# Mutating a nanobody against a STAS-like domain-containing protein

The target is a STAS-like domain-containing protein from Lactobacillaceae: MKKIELSFDSSLRGLVGFSYGKENFKEQVENQVNSNFDEEIEIIFPDNITRIASSFTQGFFNKLISTYGYYDVIKHVTVKTQSDGLTRRVFKGLE

The starting nanobody, numbered sequentially along its chain: QVQLQESGGGLVQPGGSLRLSCAASGRVDSTDLMSWFRQAPGKEREFVAVALSSPRKRFYADSVQGRFTVSRDDAKNTVYLQMNSLKPEDTAVYYCAIRSILGRFSDYDYWGQGTQVTVSS

Folding the sequences together gives this model.
Amino acid sequence: MKKIELSFDSSLRGLVGFSYGKENFKEQVENQVNSNFDEEIEIIFPDNITRIASSFTQGFFNKLISTYGYYDVIKHVTVKTQSDGLTRRVFKGLE
Amino acid sequence: QVQLQESGGGLVQPGGSLRLSCAASGRVDSTDLMSWFRQAPGKEREFVAVALSSPRKRFYADSVQGRFTVSRDDAKNTVYLQMNSLKPEDTAVYYCAIRSILGRFSDYDYWGQGTQVTVSS
Repeated sequence: MKKIELSFDSSLRGLVGFSYGKENFKEQVENQVNSNFDEEIEIIFPDNITRIASSFTQGFFNKLISTYGYYDVIKHVTVKTQSDGLTRRVFKGLE
Repeated sequence: QVQLQESGGGLVQPGGSLRLSCAASGRVDSTDLMSWFRQAPGKEREFVAVALSSPRKRFYADSVQGRFTVSRDDAKNTVYLQMNSLKPEDTAVYYCAIRSILGRFSDYDYWGQGTQVTVSS
């Protein structure tokens, strides 16, 4: 399993915006994902992030979902945030 | 701990229908995956269907697409599998399983005991 620790400005508390999500996926994740998407990955949001809007989540996961499909993404991707509740809301935002 | 109780299996003729139910006791979050697997004699356990909280998020194995429908009732902590147009190759022990979305990968945290479905004339 590969762990990808995301980095954001330490003063940020919330992540919002589809384009911002896409940019962060491209900058921080895309070059670490195996082209076959057969490796399990854990995406780790830093603890200062306490809110993640569905717009950000949809943008962030857009390329993976459009390429491999929703079910294959949730089979291979785990998300860690500062709380179980926030993590569940990230996945709820993709449904 | 979550315990799963399956029901609705039985003997049915080809072309017939069955509805399986799986009731979960204990705490199940709406984001958890509620799934059906099956295992035919001499074969490995295989994925059949999965229901997420959104009605639009239902996924099926190719072999059952269009014939089986999975649904869930979060108020009752229950997942259902409507099986139509049954074929002899659908004969298997059917298992209900739950995976936390917080958990790693495709591991399922809880499994039922299984219910036998036999399709034979």

Every structure and binding outcome here is computed, and none has been measured.

## Step 1: Leu33Ser/Ser106Ala

Q: The starting nanobody is our template, the design to beat. Its Leu33, in CDR1, rests against target Ile74, while Ser106, in CDR3, grazes target Glu40 and Lys75. Is Leu33Ser/Ser106Ala a predicted gain or loss for binding?

A: Seemingly a loss, with no reliable placement on the target. Giving up the hydrophobic contact with Ile74 is a plausible cause, though either mutation could be responsible.

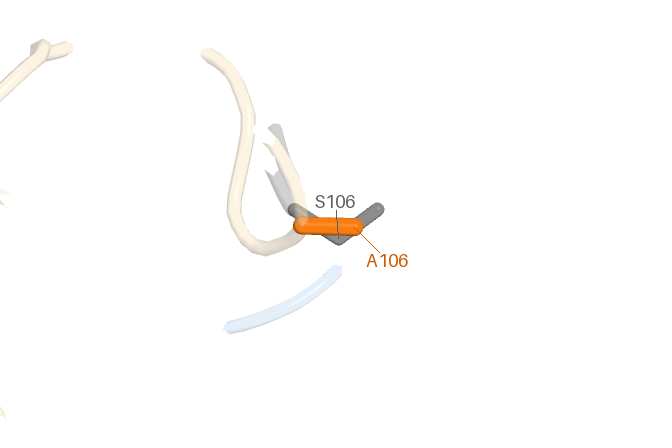
Ser106Ala overlaid on the template's pose, with the old side chain gray and the new one orange; target residues, blue in these close-ups, are too distant to appear. Throughout, dashed lines are the polar contacts of just the one model drawn; a bond that most other predictions lack is treated as absent in the text.

## Step 2: Leu102Gly

Q: Binder Leu102, in CDR3, lies against Asp84, Thr87 and Arg88 on a target helix. What does Leu102Gly do to the modelled interaction?

A: It loosens the interaction, and the pose becomes uncertain. Glycine probably leaves that stretch of helix uncovered and makes the loop floppier.

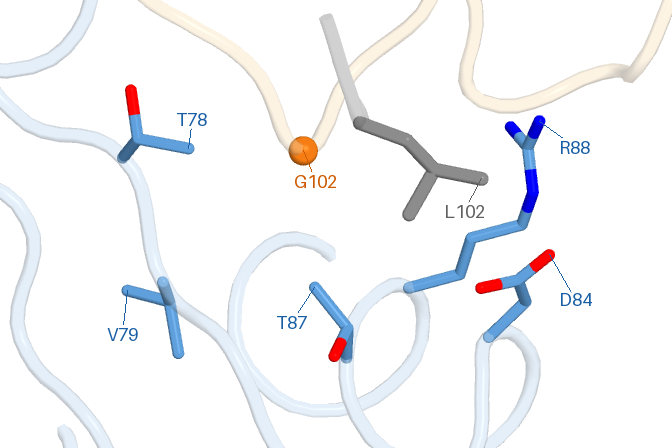
Leu102Gly overlaid on the template's pose, near target Asp84, Thr87 and Arg88.

## Step 3: Lys57His/Phe105Lys

Q: Binder Lys57, in CDR2, touches target Tyr70 and Glu95, and Phe105, in CDR3, leans on target Glu40. How would Lys57His/Phe105Lys change predicted engagement?

A: It strengthens engagement, and this variant becomes the template. His57 keeps both partners, while Lys105 only brushes Glu40. Binder Ile101 gains contact with target Ile74, and binder Ser54 loses a backbone hydrogen bond to Glu95. The extra hydrophobic packing may help, but neither mutation can be credited alone.

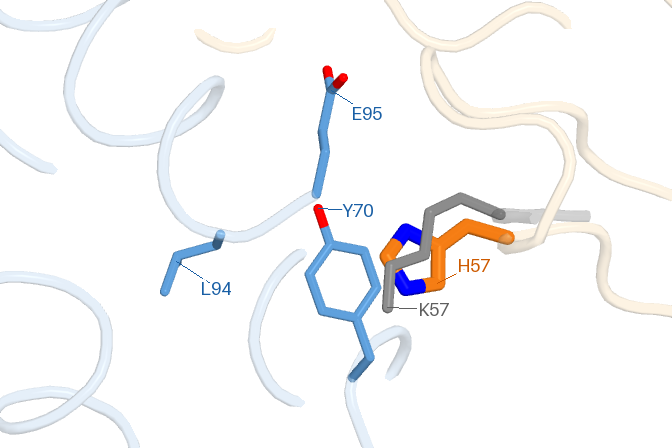
Lys57His beside target Tyr70, Leu94 and Glu95.

## Step 4: Asp29Gly

Q: Binder Asp29, in CDR1, sits against target Arg88 and forms a salt bridge with it. Is predicted binding better after Asp29Gly, or not?

A: No, it is worse. Gly29 makes no lasting contact, and a hydrogen bond from binder Ser30 to target Lys92 disappears too. An acidic side chain likely helps hold CDR1 against this positively charged patch.

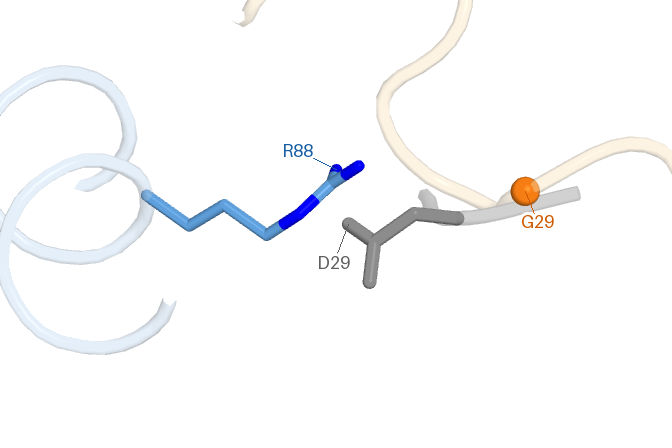
Asp29Gly beside target Arg88.

## Step 5: Phe59Leu/Arg104Tyr

Q: Binder Phe59, in CDR2, meets target Tyr70 and Tyr71, while Arg104, in CDR3, skims target Met1, Glu40 and Thr78. Would you expect Phe59Leu/Arg104Tyr to be a gain or a loss?

A: A loss, by the prediction. Leu59 reaches only Tyr71, and Tyr104 just grazes Met1. Removing an aromatic ring from beside the target's tyrosines may be the cost, although the mutation at 104 could contribute.

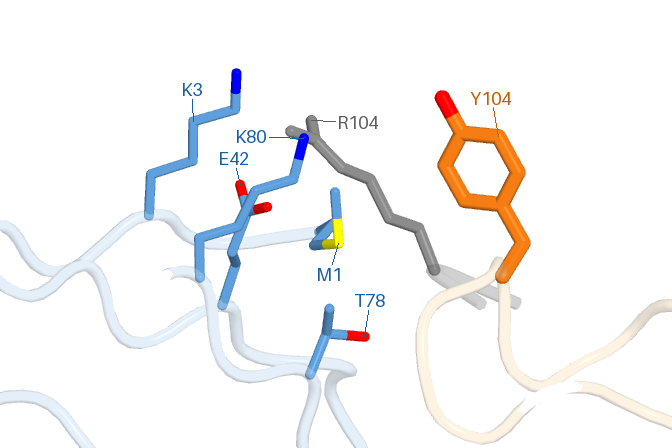
Arg104Tyr near target Met1, Lys3, Glu42, Thr78 and Lys80.

## Step 6: Asp29Ser/Ser100Gln

Q: Binder Asp29 pairs with target Arg88, which Ser100, in CDR3, touches only lightly. What does Asp29Ser/Ser100Gln do to the computed interaction?

A: It loosens it greatly, leaving no dependable pose. Serine, like glycine, cannot supply the salt bridge at 29, and the longer glutamine may disturb CDR3. Their shares cannot be separated.

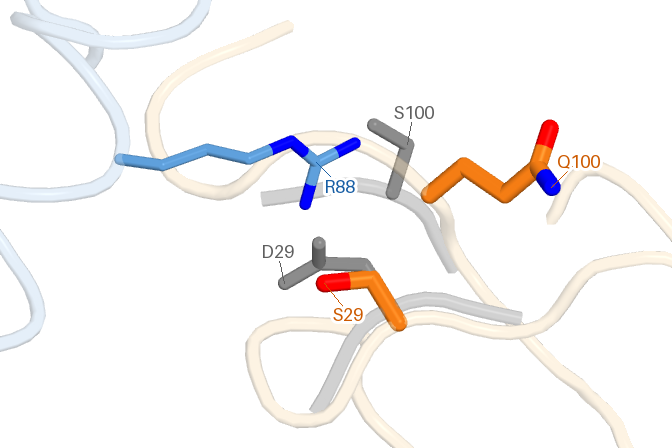
Asp29Ser/Ser100Gln overlaid on the template's pose, beside target Arg88.

## Step 7: Thr31Glu/Asp32Tyr

Q: In CDR1, binder Thr31 hydrogen-bonds to target Arg88 and touches Lys92, and Asp32 makes a second salt bridge to Arg88. How would Thr31Glu/Asp32Tyr change modelled engagement?

A: It weakens engagement sharply, and the nanobody has no convincing placement. The loop's net charge is unchanged, which suggests that the position and size of the groups around Arg88 matter beyond charge alone.

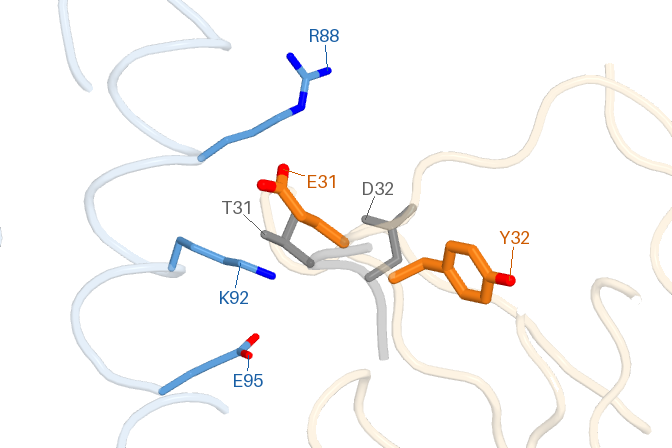
Thr31Glu/Asp32Tyr near target Arg88, Lys92 and Glu95.

## Step 8: Ser53Arg

Q: Binder Ser53, in CDR2, hydrogen-bonds to target Lys92 and Glu95 and rests against the latter. Is binding predicted to improve after Ser53Arg?

A: Yes, and the mutation joins the template. Arg53 lies against both residues and forms a salt bridge with Glu95. Binder Leu52 also gains contact with target Tyr71. The new charge pair and packing apparently outweigh the nearby positive charge of Lys92 and the loss of binder Ser30's hydrogen bond to it.

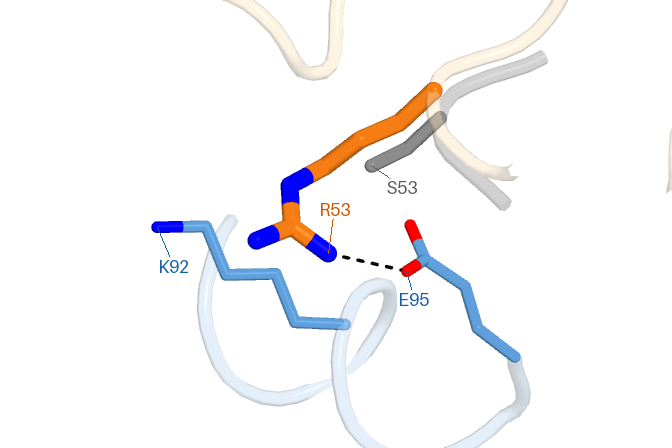
Ser53Arg beside target Lys92 and Glu95.

## Step 9: Leu33Ala/Arg99His

Q: Binder Leu33 covers target Ile74, while Arg99, in CDR3, makes only glancing contact with Ile74 and Lys75. Is Leu33Ala/Arg99His a computed gain or loss?

A: Seemingly a heavy loss, with the pose left in doubt. Both variants that shorten Leu33 fare poorly, consistent with Ile74 needing a sizeable hydrophobic partner. Each carries a second mutation, however, so this remains an inference.

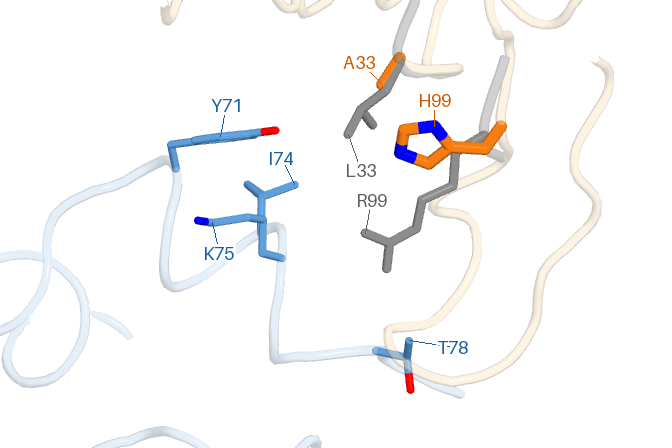
Leu33Ala/Arg99His overlaid on the template's pose, near target Tyr71, Ile74, Lys75 and Thr78.

## Step 10: Ile101Phe

Q: Binder Ile101, in CDR3, nestles against the hydrophobic target residues Ile74 and Phe91. What does Ile101Phe do to the predicted interaction?

A: It loosens it severely, and no trustworthy pose emerges. Phenylalanine is also hydrophobic, so shape is the likely problem: a broad, flat ring may not fit where the branched isoleucine does.

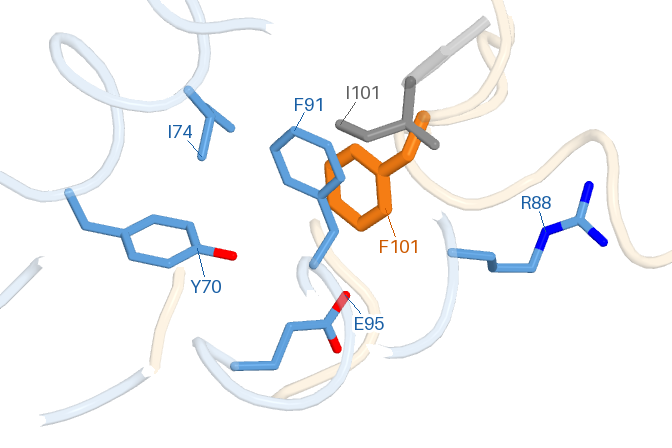
Ile101Phe among target Tyr70, Ile74, Arg88, Phe91 and Glu95.

## Step 11: Ser100Ala

Q: Binder Ser100 has only a faint contact with target Arg88. How would Ser100Ala change computed engagement?

A: It weakens engagement greatly, and the placement becomes unreliable. So light a contact does not explain this. The serine's hydroxyl may help shape CDR3, which would also fit the result with glutamine in step 6.

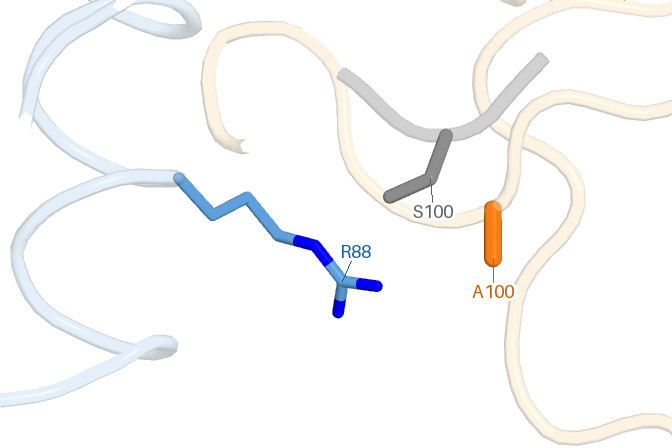
Ser100Ala beside target Arg88.

## Step 12: Asp32Gly

Q: Binder Asp32 forms one of the salt bridges to target Arg88. Is modelled binding better after Asp32Gly, or not?

A: No, it is far worse, and the complex lacks a clear pose. This single mutation shows that the prediction depends on Asp32, probably through its charge pair, though glycine may also relax the loop. Losing this aspartate could account for step 7 as well.

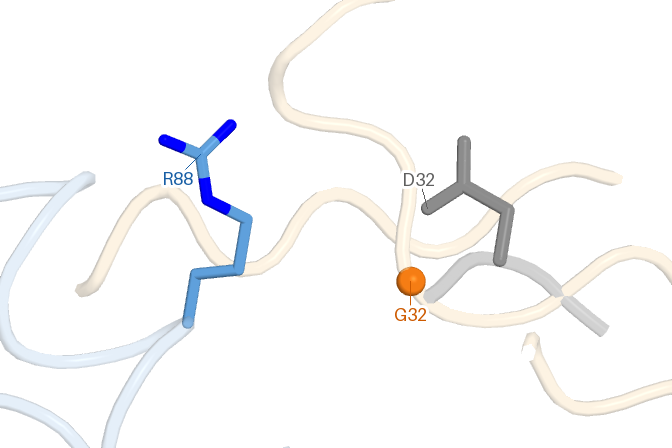
Asp32Gly beside target Arg88.

## Step 13: His57Ile/Ser100Glu

Q: Binder His57 contacts target Tyr70 and Glu95, and Ser100 sits just within reach of target Arg88. Is His57Ile/Ser100Glu a predicted gain or loss?

A: Seemingly a large loss, with no credible docking. Glutamate might look like a partner for Arg88, but every replacement of Ser100 has come with a steep drop. That change may be enough, so little can be concluded about isoleucine at 57.

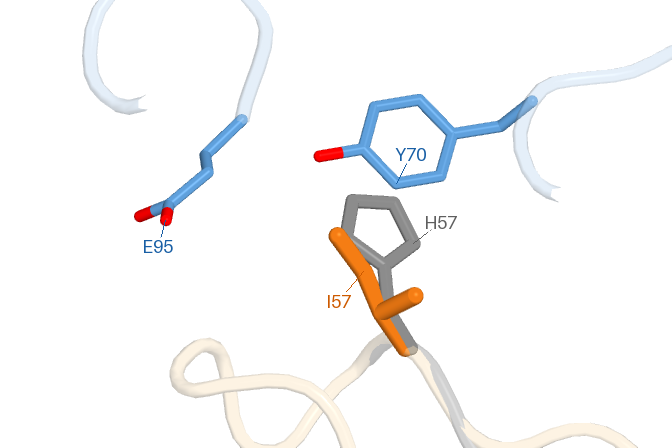
His57Ile overlaid on the template's pose, beside target Tyr70 and Glu95.

## Step 14: Ser54Lys

Q: Binder Ser54, in CDR2, rests against target Glu95. What does Ser54Lys do to the modelled interaction?

A: It loosens it drastically, and the pose is no longer well defined. Binder Arg53 already pairs with Glu95, and target Lys92 is nearby. Another long, positive side chain may add crowding and repulsion.

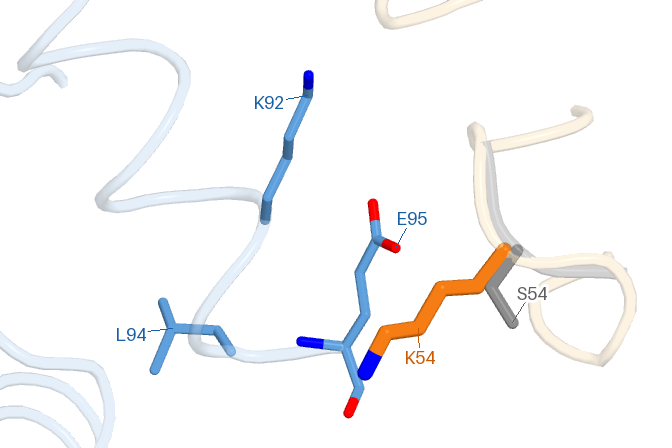
Ser54Lys overlaid on the template's pose, near target Lys92, Leu94 and Glu95.

## Step 15: Phe59Tyr

Q: The ring of binder Phe59 lies against target Tyr70 and Tyr71. How would Phe59Tyr change predicted engagement?

A: It strengthens engagement, giving a new template. Tyr59 keeps Tyr71 but no longer meets Tyr70, and binder His57 loses contact with target Glu95. These contacts do not explain the gain. Tyrosine preserves the ring, and its hydroxyl may suit a partly exposed position.

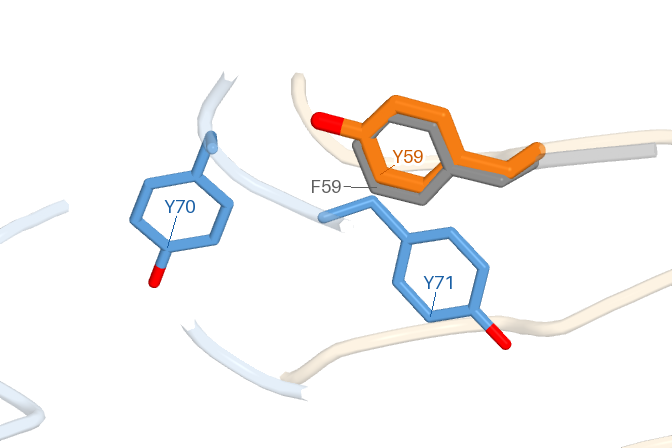
Phe59Tyr beside target Tyr70 and Tyr71.

## Step 16: Ile101Trp

Q: Binder Ile101 still sits against target Ile74 and Phe91. Is binding expected to be better after Ile101Trp?

A: No, it is predicted to be much worse, without a reliable pose. Tryptophan is bulkier still than phenylalanine, and the two results together suggest that this site has little room for an aromatic ring.

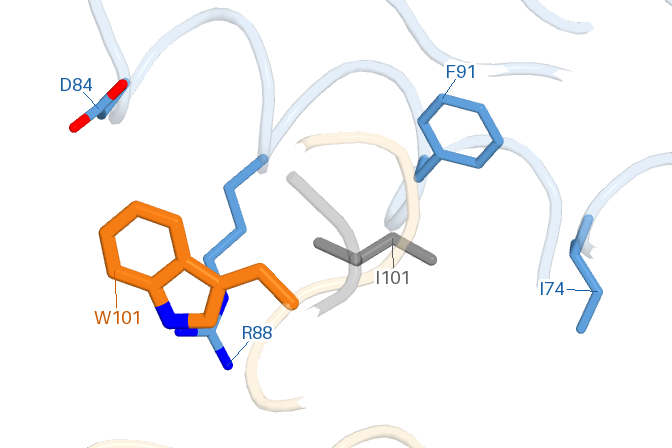
Ile101Trp among target Ile74, Asp84, Arg88 and Phe91.

## Step 17: Leu52Phe

Q: Binder Leu52, in CDR2, touches target Tyr70, Tyr71 and Ile74. Would you call Leu52Phe a modelled gain or loss?

A: Seemingly a loss. Phe52 keeps all three partners, but binder Leu33 and Ile101 both lose contact with Ile74. The larger ring probably holds its neighbors away from the target, spoiling the fit of the whole cluster.

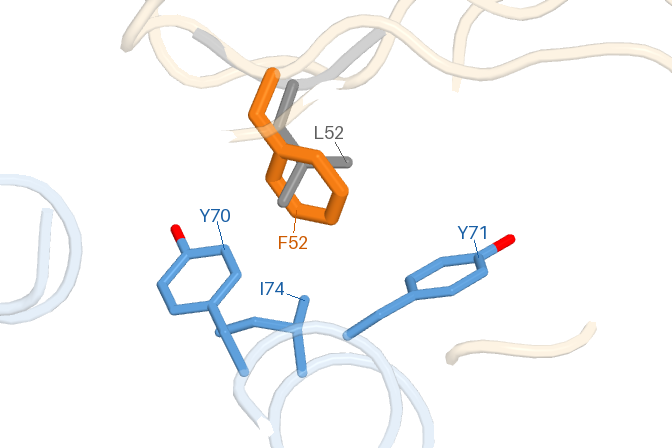
Leu52Phe beside target Tyr70, Tyr71 and Ile74.

## Step 18: Tyr59Ser

Q: Binder Tyr59 leans on target Tyr71. What does Tyr59Ser do to the computed interaction?

A: It loosens it greatly, even though Ser59 still touches Tyr71 and binder Ile101 gains contact with target Arg88. Serine keeps a hydroxyl but offers far less surface. Taken with phenylalanine, tyrosine and the less clear-cut leucine result, this suggests that the aromatic ring matters at 59.

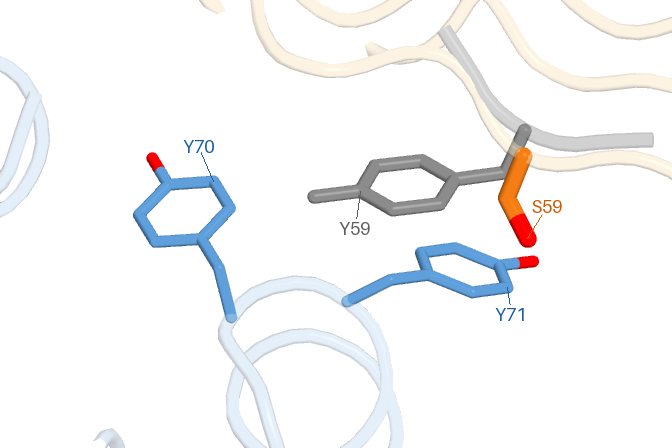
Tyr59Ser beside target Tyr70 and Tyr71.

## The final design

The best design is the template from step 15, carrying Ser53Arg/Lys57His/Phe59Tyr/Phe105Lys. It is predicted to bind far better than the starting nanobody, with moderate confidence in the modelled interface.

Its sequence: QVQLQESGGGLVQPGGSLRLSCAASGRVDSTDLMSWFRQAPGKEREFVAVALRSPRHRYYADSVQGRFTVSRDDAKNTVYLQMNSLKPEDTAVYYCAIRSILGRKSDYDYWGQGTQVTVSS

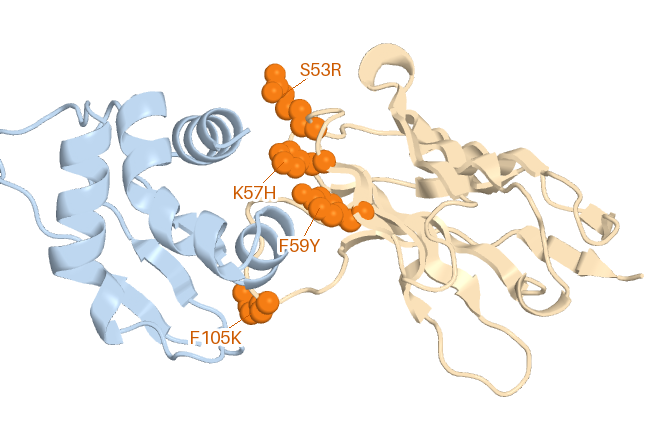
The final complex, with the target pale blue, the binder pale orange and the side chains that differ from the start as orange spheres.

## What this target wants from a binder

The predictions favor close-fitting aliphatic side chains over the target's helical patch of Tyr70, Tyr71, Ile74 and Phe91. Binder Leu33, Val50, Leu52 and Ile101 supply these, while Leu102 covers target Asp84, Thr87 and Arg88. Binder position 59 does best with an aromatic ring against Tyr71, preferably tyrosine. His57 sits against Tyr70, though its benefit is never separated from that of Lys105.

They also favor precisely placed charges. Target Arg88 takes salt bridges from binder Asp29 and Asp32 and a hydrogen bond from Thr31. Target Glu95 pairs with binder Arg53, touches the small Ser54, and hydrogen-bonds through its backbone to binder Arg56.

On the binder, the predictions argue against aromatic bulk at 52 or 101, removing either CDR1 aspartate, stripping the side chain from 102, placing lysine at 54 or serine at 59 and, less certainly, shortening Leu33. They also favor keeping Ser100, which seems to matter far more than its light contact with the target suggests.